Engineer: The target is the probable chemoreceptor glutamine deamidase CheD from Geobacteraceae: MNIQPASLPHFFLKPGDMAFAEQSCVISTLLGSCVAITMTSRRLGIGAICHALLPACQDRNRCNGCTELFRHVECSVQGMIEAFLVRGVPCSGIEAKLFGGADMFRTDTARDGEYSVGRQNIDKARNTLAAEGIRLVATDVGGTQGRKIIFYPHTGEVFLRRLTSMALAGGMSAARRTRGQVS

The starting minibinder is: MATVFDLYYYPGEGGKLTPEEFLELAKKMLKELGIEYESAEVKESEPDDPNPHIYVNVTAIEEE

Predicted starting complex, target first:
Amino acid sequence: MNIQPASLPHFFLKPGDMAFAEQSCVISTLLGSCVAITMTSRRLGIGAICHALLPACQDRNRCNGCTELFRHVECSVQGMIEAFLVRGVPCSGIEAKLFGGADMFRTDTARDGEYSVGRQNIDKARNTLAAEGIRLVATDVGGTQGRKIIFYPHTGEVFLRRLTSMALAGGMSAARRTRGQVS
Amino acid sequence: MATVFDLYYYPGEGGKLTPEEFLELAKKMLKELGIEYESAEVKESEPDDPNPHIYVNVTAIEEE
Repeated sequence: MNIQPASLPHFFLKPGDMAFAEQSCVISTLLGSCVAITMTSRRLGIGAICHALLPACQDRNRCNGCTELFRHVECSVQGMIEAFLVRGVPCSGIEAKLFGGADMFRTDTARDGEYSVGRQNIDKARNTLAAEGIRLVATDVGGTQGRKIIFYPHTGEVFLRRLTSMALAGGMSAARRTRGQVS
Repeated sequence: MATVFDLYYYPGEGGKLTPEEFLELAKKMLKELGIEYESAEVKESEPDDPNPHIYVNVTAIEEE
């Protein structure tokens, strides 16, 4: 019996990449301080996801022919928006979700909320999405735990598993949930 | 030994699943990822959670 090919194809998204899916599939990725932004058009049943490492590119002179576009939150959002526009979906028709941005190393003297790359990625994502008029309908961000996420582009659904290495160091993981992070 | 973890779910726009539908989707996802499990149970957040939600508690069989 070969029923599993009727199962959705599964792809792993690497850091610095973007996937745009017009067919039913499953896309997973692992996040530390990086963020993933999902975008979905419910009208067309299509979606995209990026895995960005840094908030913004500082070298505007290299944008023509750029091969690093999806390493940066700002450029990733704009690139995904263009992909939707080409397919007839304006920003008002896009739903976004935001995940990741953890502070994976506690040897950093900066607190998670002040200077971490994770926090910078979160703030840039929120600000860029808001500036483009894209609805951000759910987030699961910050903290000290990495995340594995599983995204269904055709429905916009996301499953998330918290990775336990940092939570076990605290001994409080079962009692500690990020409040206000689940919509 | 089994690994226990919690699985969270963020629905599509306007999509809300019954606990039974959520469990079925979680099981499908676990199979697609090749995660063998002894049990998968829908649970509710603590009564005092300011953001009430459901999740799936998974007892997984470790793989090499």

Analyst: All structures and binding effects here are computed rather than measured.

Engineer: Is binding enhanced by the Y10Q, E32D, L33M, Y55R variant?

Analyst: Binder Y10 lies against target K97, F99, A138 and L160 and hydrogen-bonds to D140. Binder L33 touches target I150, while E32 only grazes the target and Y55 has no stable contact. Predicted binding is diminished, so the parent stays. No reliable pose emerges; losing the tyrosine is a plausible cause, but it isn't isolated.

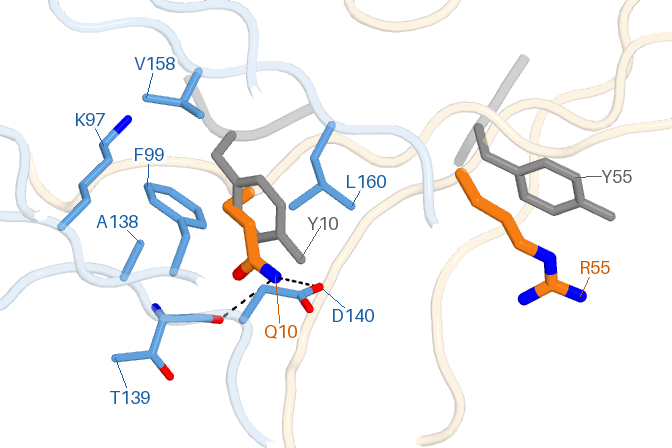
Y10Q and Y55R with target K97, F99 and D140, showing old side chains in gray, new ones in orange and target residues in blue. Here and below, any dashes link polar atoms that lie close in one sampled model; a bond that most other predictions lack is treated as absent in the text.

Engineer: What happens to binding if we go with Y10R and L33A?

Analyst: These replace the same tyrosine and the leucine on target I150. Modelled binding gets weaker, and the placement is uncertain. Arginine may be unwelcome beside the target's positive K97, though alanine also offers less packing.

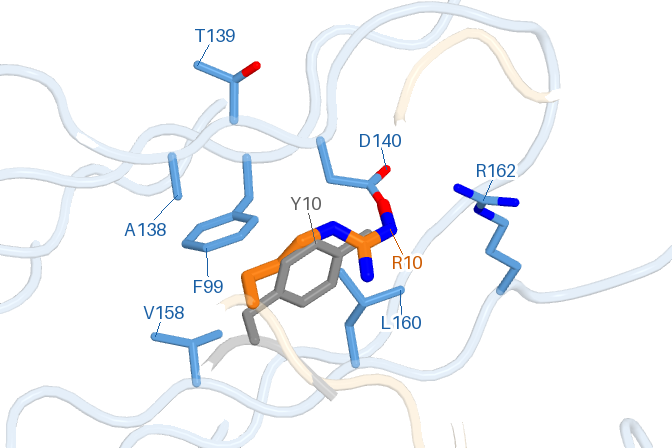
Y10R with target F99, D140 and L160.

Engineer: Judge the Y8T variant: does binding drop?

Analyst: Binder Y8, on the first strand, rests against target L160 and pairs with its backbone. Yes, predicted binding drops, with no dependable pose. Threonine can form the same backbone bond, so its shorter side chain is the likelier problem.

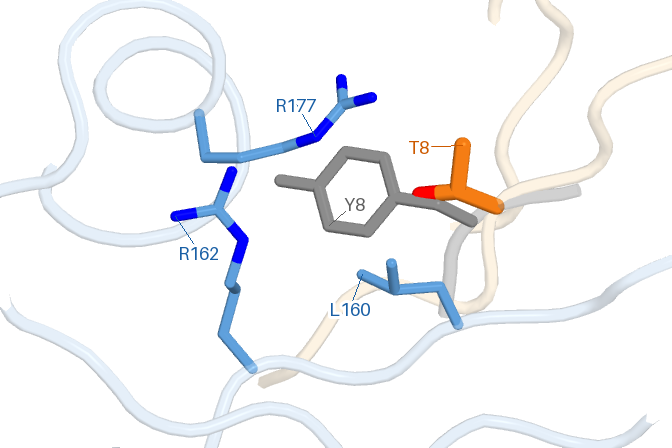
Y8T with target L160 and R162.

Engineer: So if I introduce Y8R, does binding go down?

Analyst: This again replaces the ring on target L160. No, predicted binding goes up sharply, and this becomes the parent. Binder R8 keeps both L160 contacts and adds a salt bridge to target D140, which probably outweighs repulsion from nearby target R162. The pose shifts, bringing binder G14 to target T155 and binder N51 to target A138 and T139, while binder M29 loses its packing.

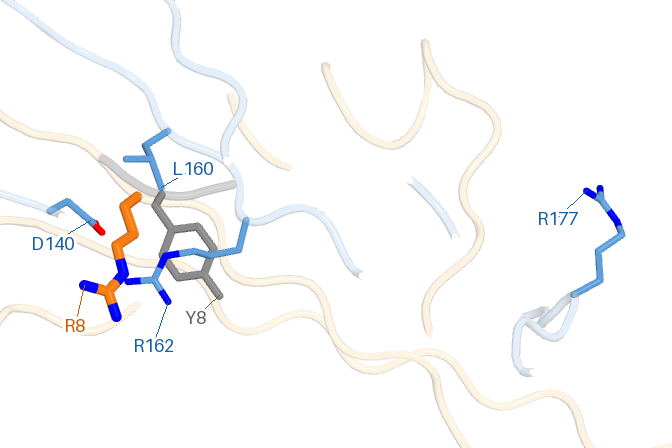
Y8R with target D140, L160 and R162.

Engineer: Should S39T and I61V go into the affinity-maturation round?

Analyst: Binder S39, on the second strand, has no lasting contact, and I61, on the third, brushes target T178. No, they are predicted to undermine binding badly. Neither new residue engages, but the binder shifts, losing its L7 contact with target R161 and its E13 backbone bond to target T155. The effect seems indirect.

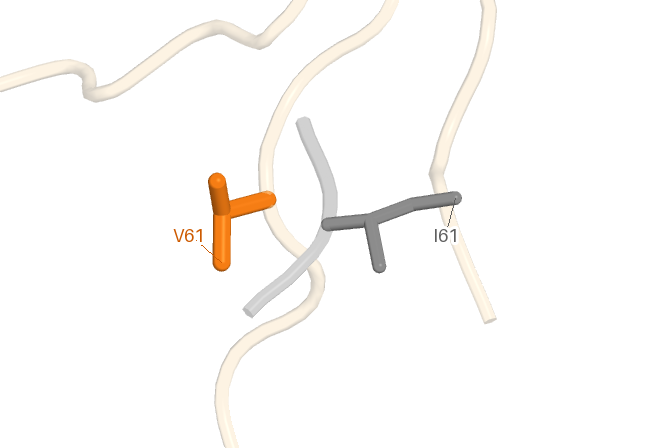
I61V, with the old binder overlaid on the new pose and no target residue close enough to draw.

Engineer: Does the Y10W variant retain less affinity than the parent?

Analyst: Binder Y10 covers the patch around target F99 and hydrogen-bonds to target D140. Yes, it is expected to retain less. Tryptophan covers the same residues but loses that bond, and binder N51 leaves target T139 as the pose moves. The tyrosine hydroxyl probably matters alongside the ring.

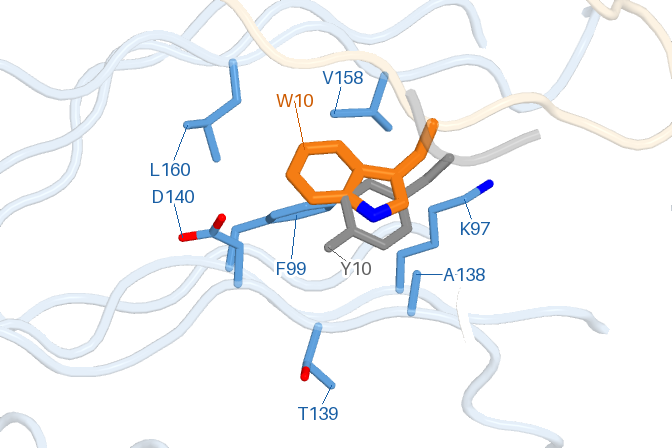
Y10W with target K97, F99 and D140.

Engineer: Is binding enhanced by F22I with T59K?

Analyst: Binder F22, in the helix, touches target F159; T59, on the third strand, has no steady partner. Yes, predicted binding is enhanced, making this the parent. Binder I22 keeps the F159 contact, and binder A26, L25 and Y10 gain packing on target F159, Y152 and V158 respectively, although some other contacts go. The smaller side chain may let the helix settle differently, but T59K could contribute.

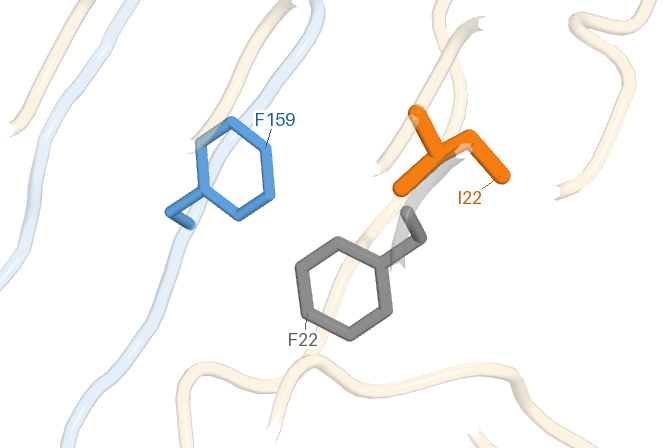
F22I with target F159.

Engineer: What happens if we go with E24K and E32K?

Analyst: Both are in the binder's helix, where E24 makes no stable contact and E32 meets target S7 and the L8 backbone. Computed binding gets much weaker. Binder K32 keeps the backbone bond and trades target S7 for H10, while binder Y10 loses packing on target V158. These small differences don't explain so large a loss.

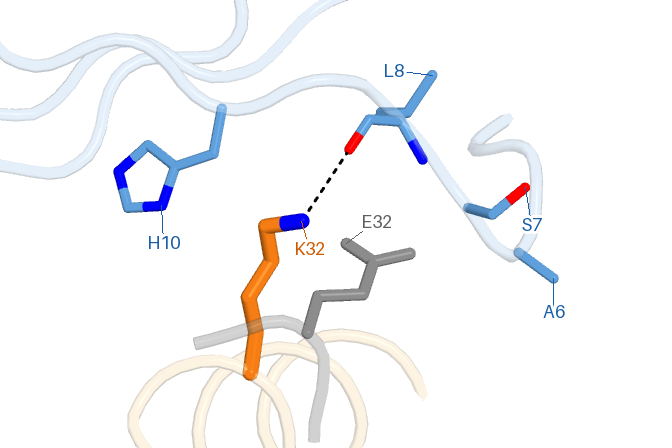
E32K with target S7, L8 and H10.

Engineer: Judge Y10I, G12D, E32N and L33I together: does binding drop?

Analyst: Binder Y10 bonds to target D140, loop residue G12 skims target K97, and binder E32 and L33 meet target S7, L8 and H10. Yes, it drops steeply in the prediction. Binder I10 no longer reaches target A138, D140 or L160, a likely cost. Binder D12 forms a salt bridge with target R42 but approaches negative E95. Binder N32 moves to target V26, and I33 stays on target H10.

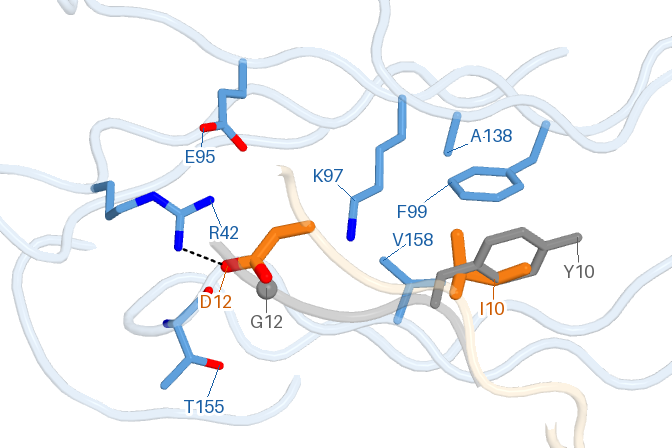
Y10I and G12D with target R42, E95, K97 and F99.

Engineer: So if I introduce R8Y and E32W, does binding go down?

Analyst: In this parent, R8 pairs with the target's L160 backbone, and E32 bonds to its L8 backbone. Yes, predicted binding drops. Binder Y8 keeps the pairing and leans on L160, while W32 swaps the polar contact for target V26. That fits the earlier preference for arginine, though either change could be responsible.

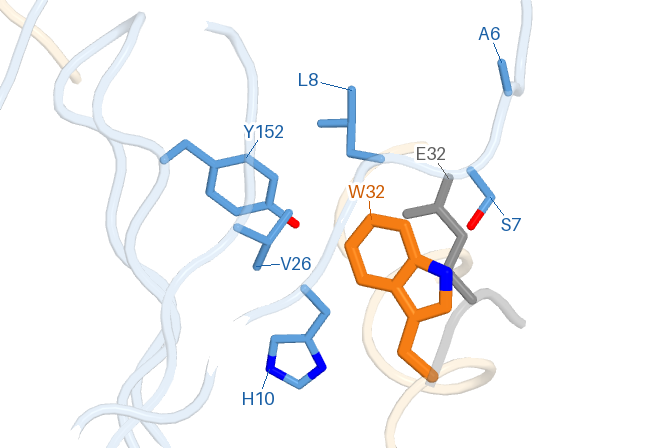
E32W with target S7, L8 and V26.

Engineer: Should Y10R and P11Y go into affinity maturation?

Analyst: Binder Y10 covers target F99 and pairs with the target's V158 backbone; the backbone of binder P11 bonds to target K97. No, they are expected to undermine binding severely. No trustworthy pose remains. Losing both the tyrosine's packing and proline's rigidity may unsettle this end of the strand.

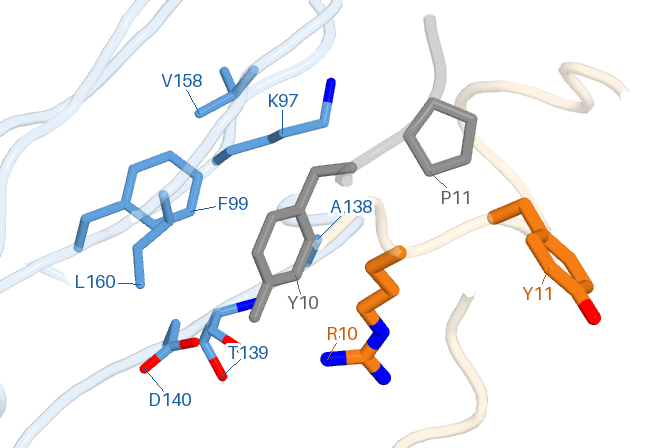
Y10R and P11Y overlaid on the parent's pose, with target K97, F99 and D140.

Engineer: Does the F5S, R8E, Y9K, M29V variant retain less affinity than the parent?

Analyst: Binder F5 touches target R161, R8 pairs with target L160, Y9 meets target E157 and F159, and M29 contacts target I150 and F159. Yes, far less is predicted, and the binder can't be placed reliably. Removing two rings and putting a negative charge near target D140 could both hurt.

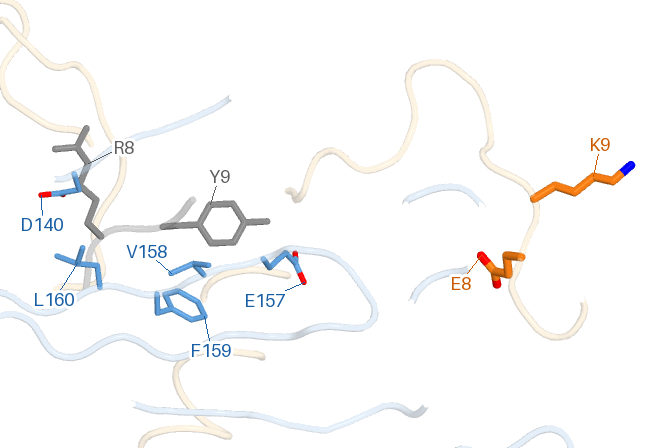
R8E and Y9K overlaid on the parent's pose, with target D140, E157 and F159.

Engineer: Is binding enhanced by D6E, E13L, I22R and E32I?

Analyst: Binder D6 grazes target L160 and R161, and E13 forms salt bridges with target R42 and R135. Binder I22 sits on target F159, and E32 on target S7. No, modelled binding is greatly diminished. Binder E6 reaches target R162, L13 lies around target R42, and I32 finds target F159, but binder R22 disengages and F5, L25 and A26 lose packing. Lost salt bridges and a charge on the helix's nonpolar face are plausible causes.

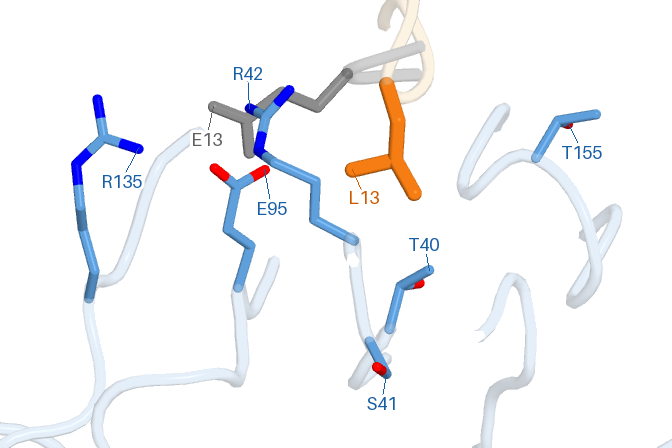
E13L with target R42, R135 and T155.

Engineer: What happens with E13M and M29F?

Analyst: Binder E13 holds those salt bridges from its loop, and M29 spans target I150 and F159. Predicted binding gets weaker. Binder M13 gains backbone bonds with target R42 and T155 but cannot pair charges, and F29 keeps only target I150. Either loss might account for it.

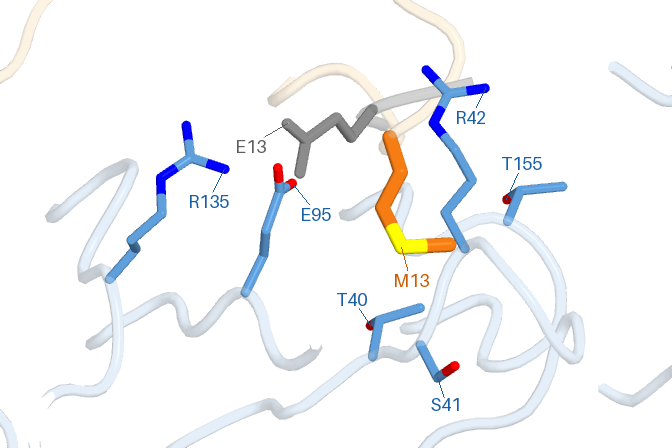
E13M with target R42, R135 and T155.

Engineer: Judge the V4T, E24K, E46D, I54K variant: does binding drop?

Analyst: None of these binder residues, spread over strands, helix and a loop, steadily touches the target. No, predicted binding climbs greatly, and this becomes the parent. The replacements make no stable contacts either, but the pose shifts: binder L7 and R8 pack against target F159 and L160, and the binder's G14 backbone bonds to target E95. Binder E13 also moves clear of that negative residue. The benefit looks indirect, and no single change can claim it.

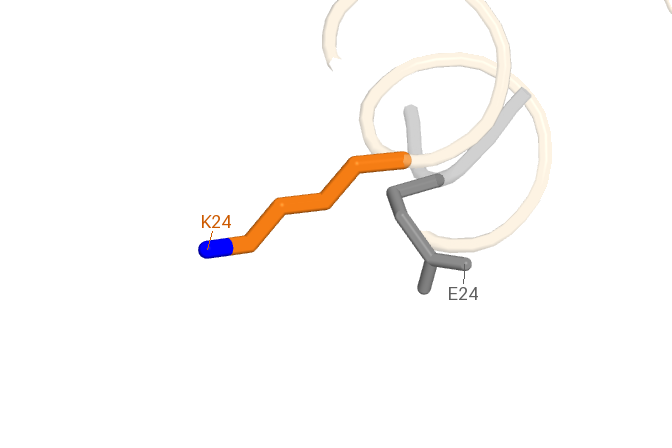
E24K, with the old binder overlaid on the new pose and no target residue close enough to draw.

Engineer: So if I introduce R8K, does binding go down?

Analyst: Binder R8 now contacts target L160 and forms a salt bridge with target D140. Yes, computed binding drops sharply. Lysine keeps those contacts, yet the binder shifts and its L7, G14 and M29 lose target F159, E95 and E157 respectively. Charge alone seems insufficient; arginine's longer reach and flat tip may support a better alignment.

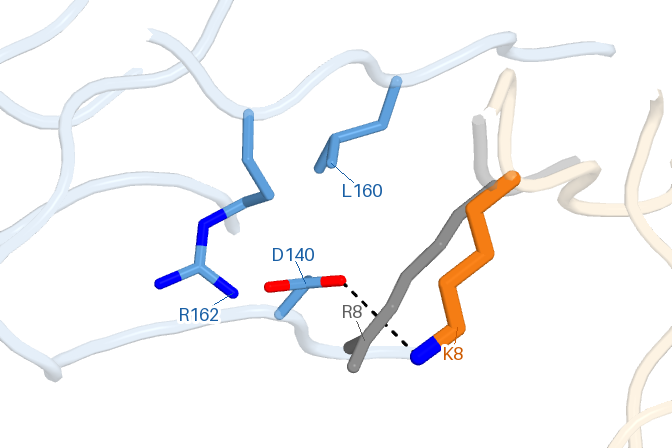
R8K with target D140, L160 and R162.

Engineer: Should Y9F, Y10M, L25Q and E63Q go into affinity maturation?

Analyst: Binder Y9 and Y10 hydrogen-bond to target E157 and D140. Binder L25 has no steady partner, and E63 skims target R179 and Q181. No, they are predicted to undermine binding heavily. Binder F9, M10 and Q25 relocate to the target's M166 to L168 stretch, and Q63 stays unengaged. Losing both hydroxyls may help dislodge the strand.

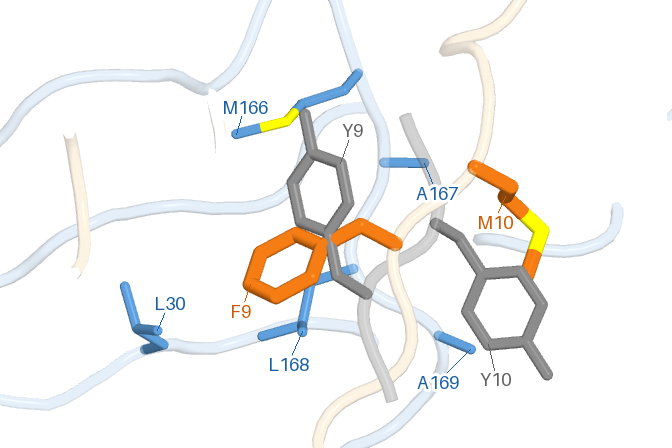
Y10M and Y9F with target M166, A167 and L168, the old binder overlaid on the new pose.

Engineer: Which design is best overall?

Analyst: The one carrying V4T, Y8R, F22I, E24K, E46D, I54K and T59K, with a confidently modelled interface and far better predicted binding than the start: MATTFDLRYYPGEGGKLTPEEILKLAKKMLKELGIEYESAEVKESDPDDPNPHKYVNVKAIEEE

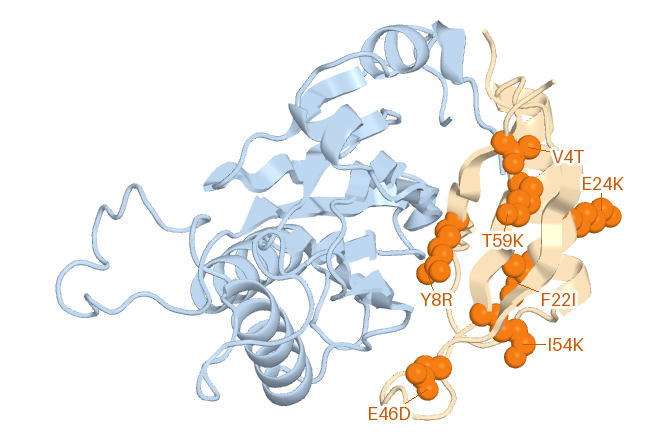
The final complex, with the target pale blue, the binder pale orange and side chains that differ from the start as orange spheres.

Engineer: What does this target want from a binder?

Analyst: The predictions favor a strand paired with the backbone of target V158 and L160, with binder R8 and Y10 both engaging target D140. Single changes support arginine over tyrosine or lysine at 8, and tyrosine over tryptophan at 10.

Less directly, they favor binder F5 against target R161, Y9 bonded to target E157, and an acidic residue at 13 facing target R42. Nonpolar binder L7, M29, L30 and L33 surround target F159. Binder D49, N51 and H53 add polar contacts around target R126 and T139, and binder E62 pairs with target R161, though no variant tests those four.

The predictions argue against shortening the side chain at 8, removing the tyrosine hydroxyls, or putting a charge at 22. Every variant replacing binder E32 also fares worse, always alongside other changes. Positions away from the interface need care too, since changes there accompany large predicted gains as well as large losses.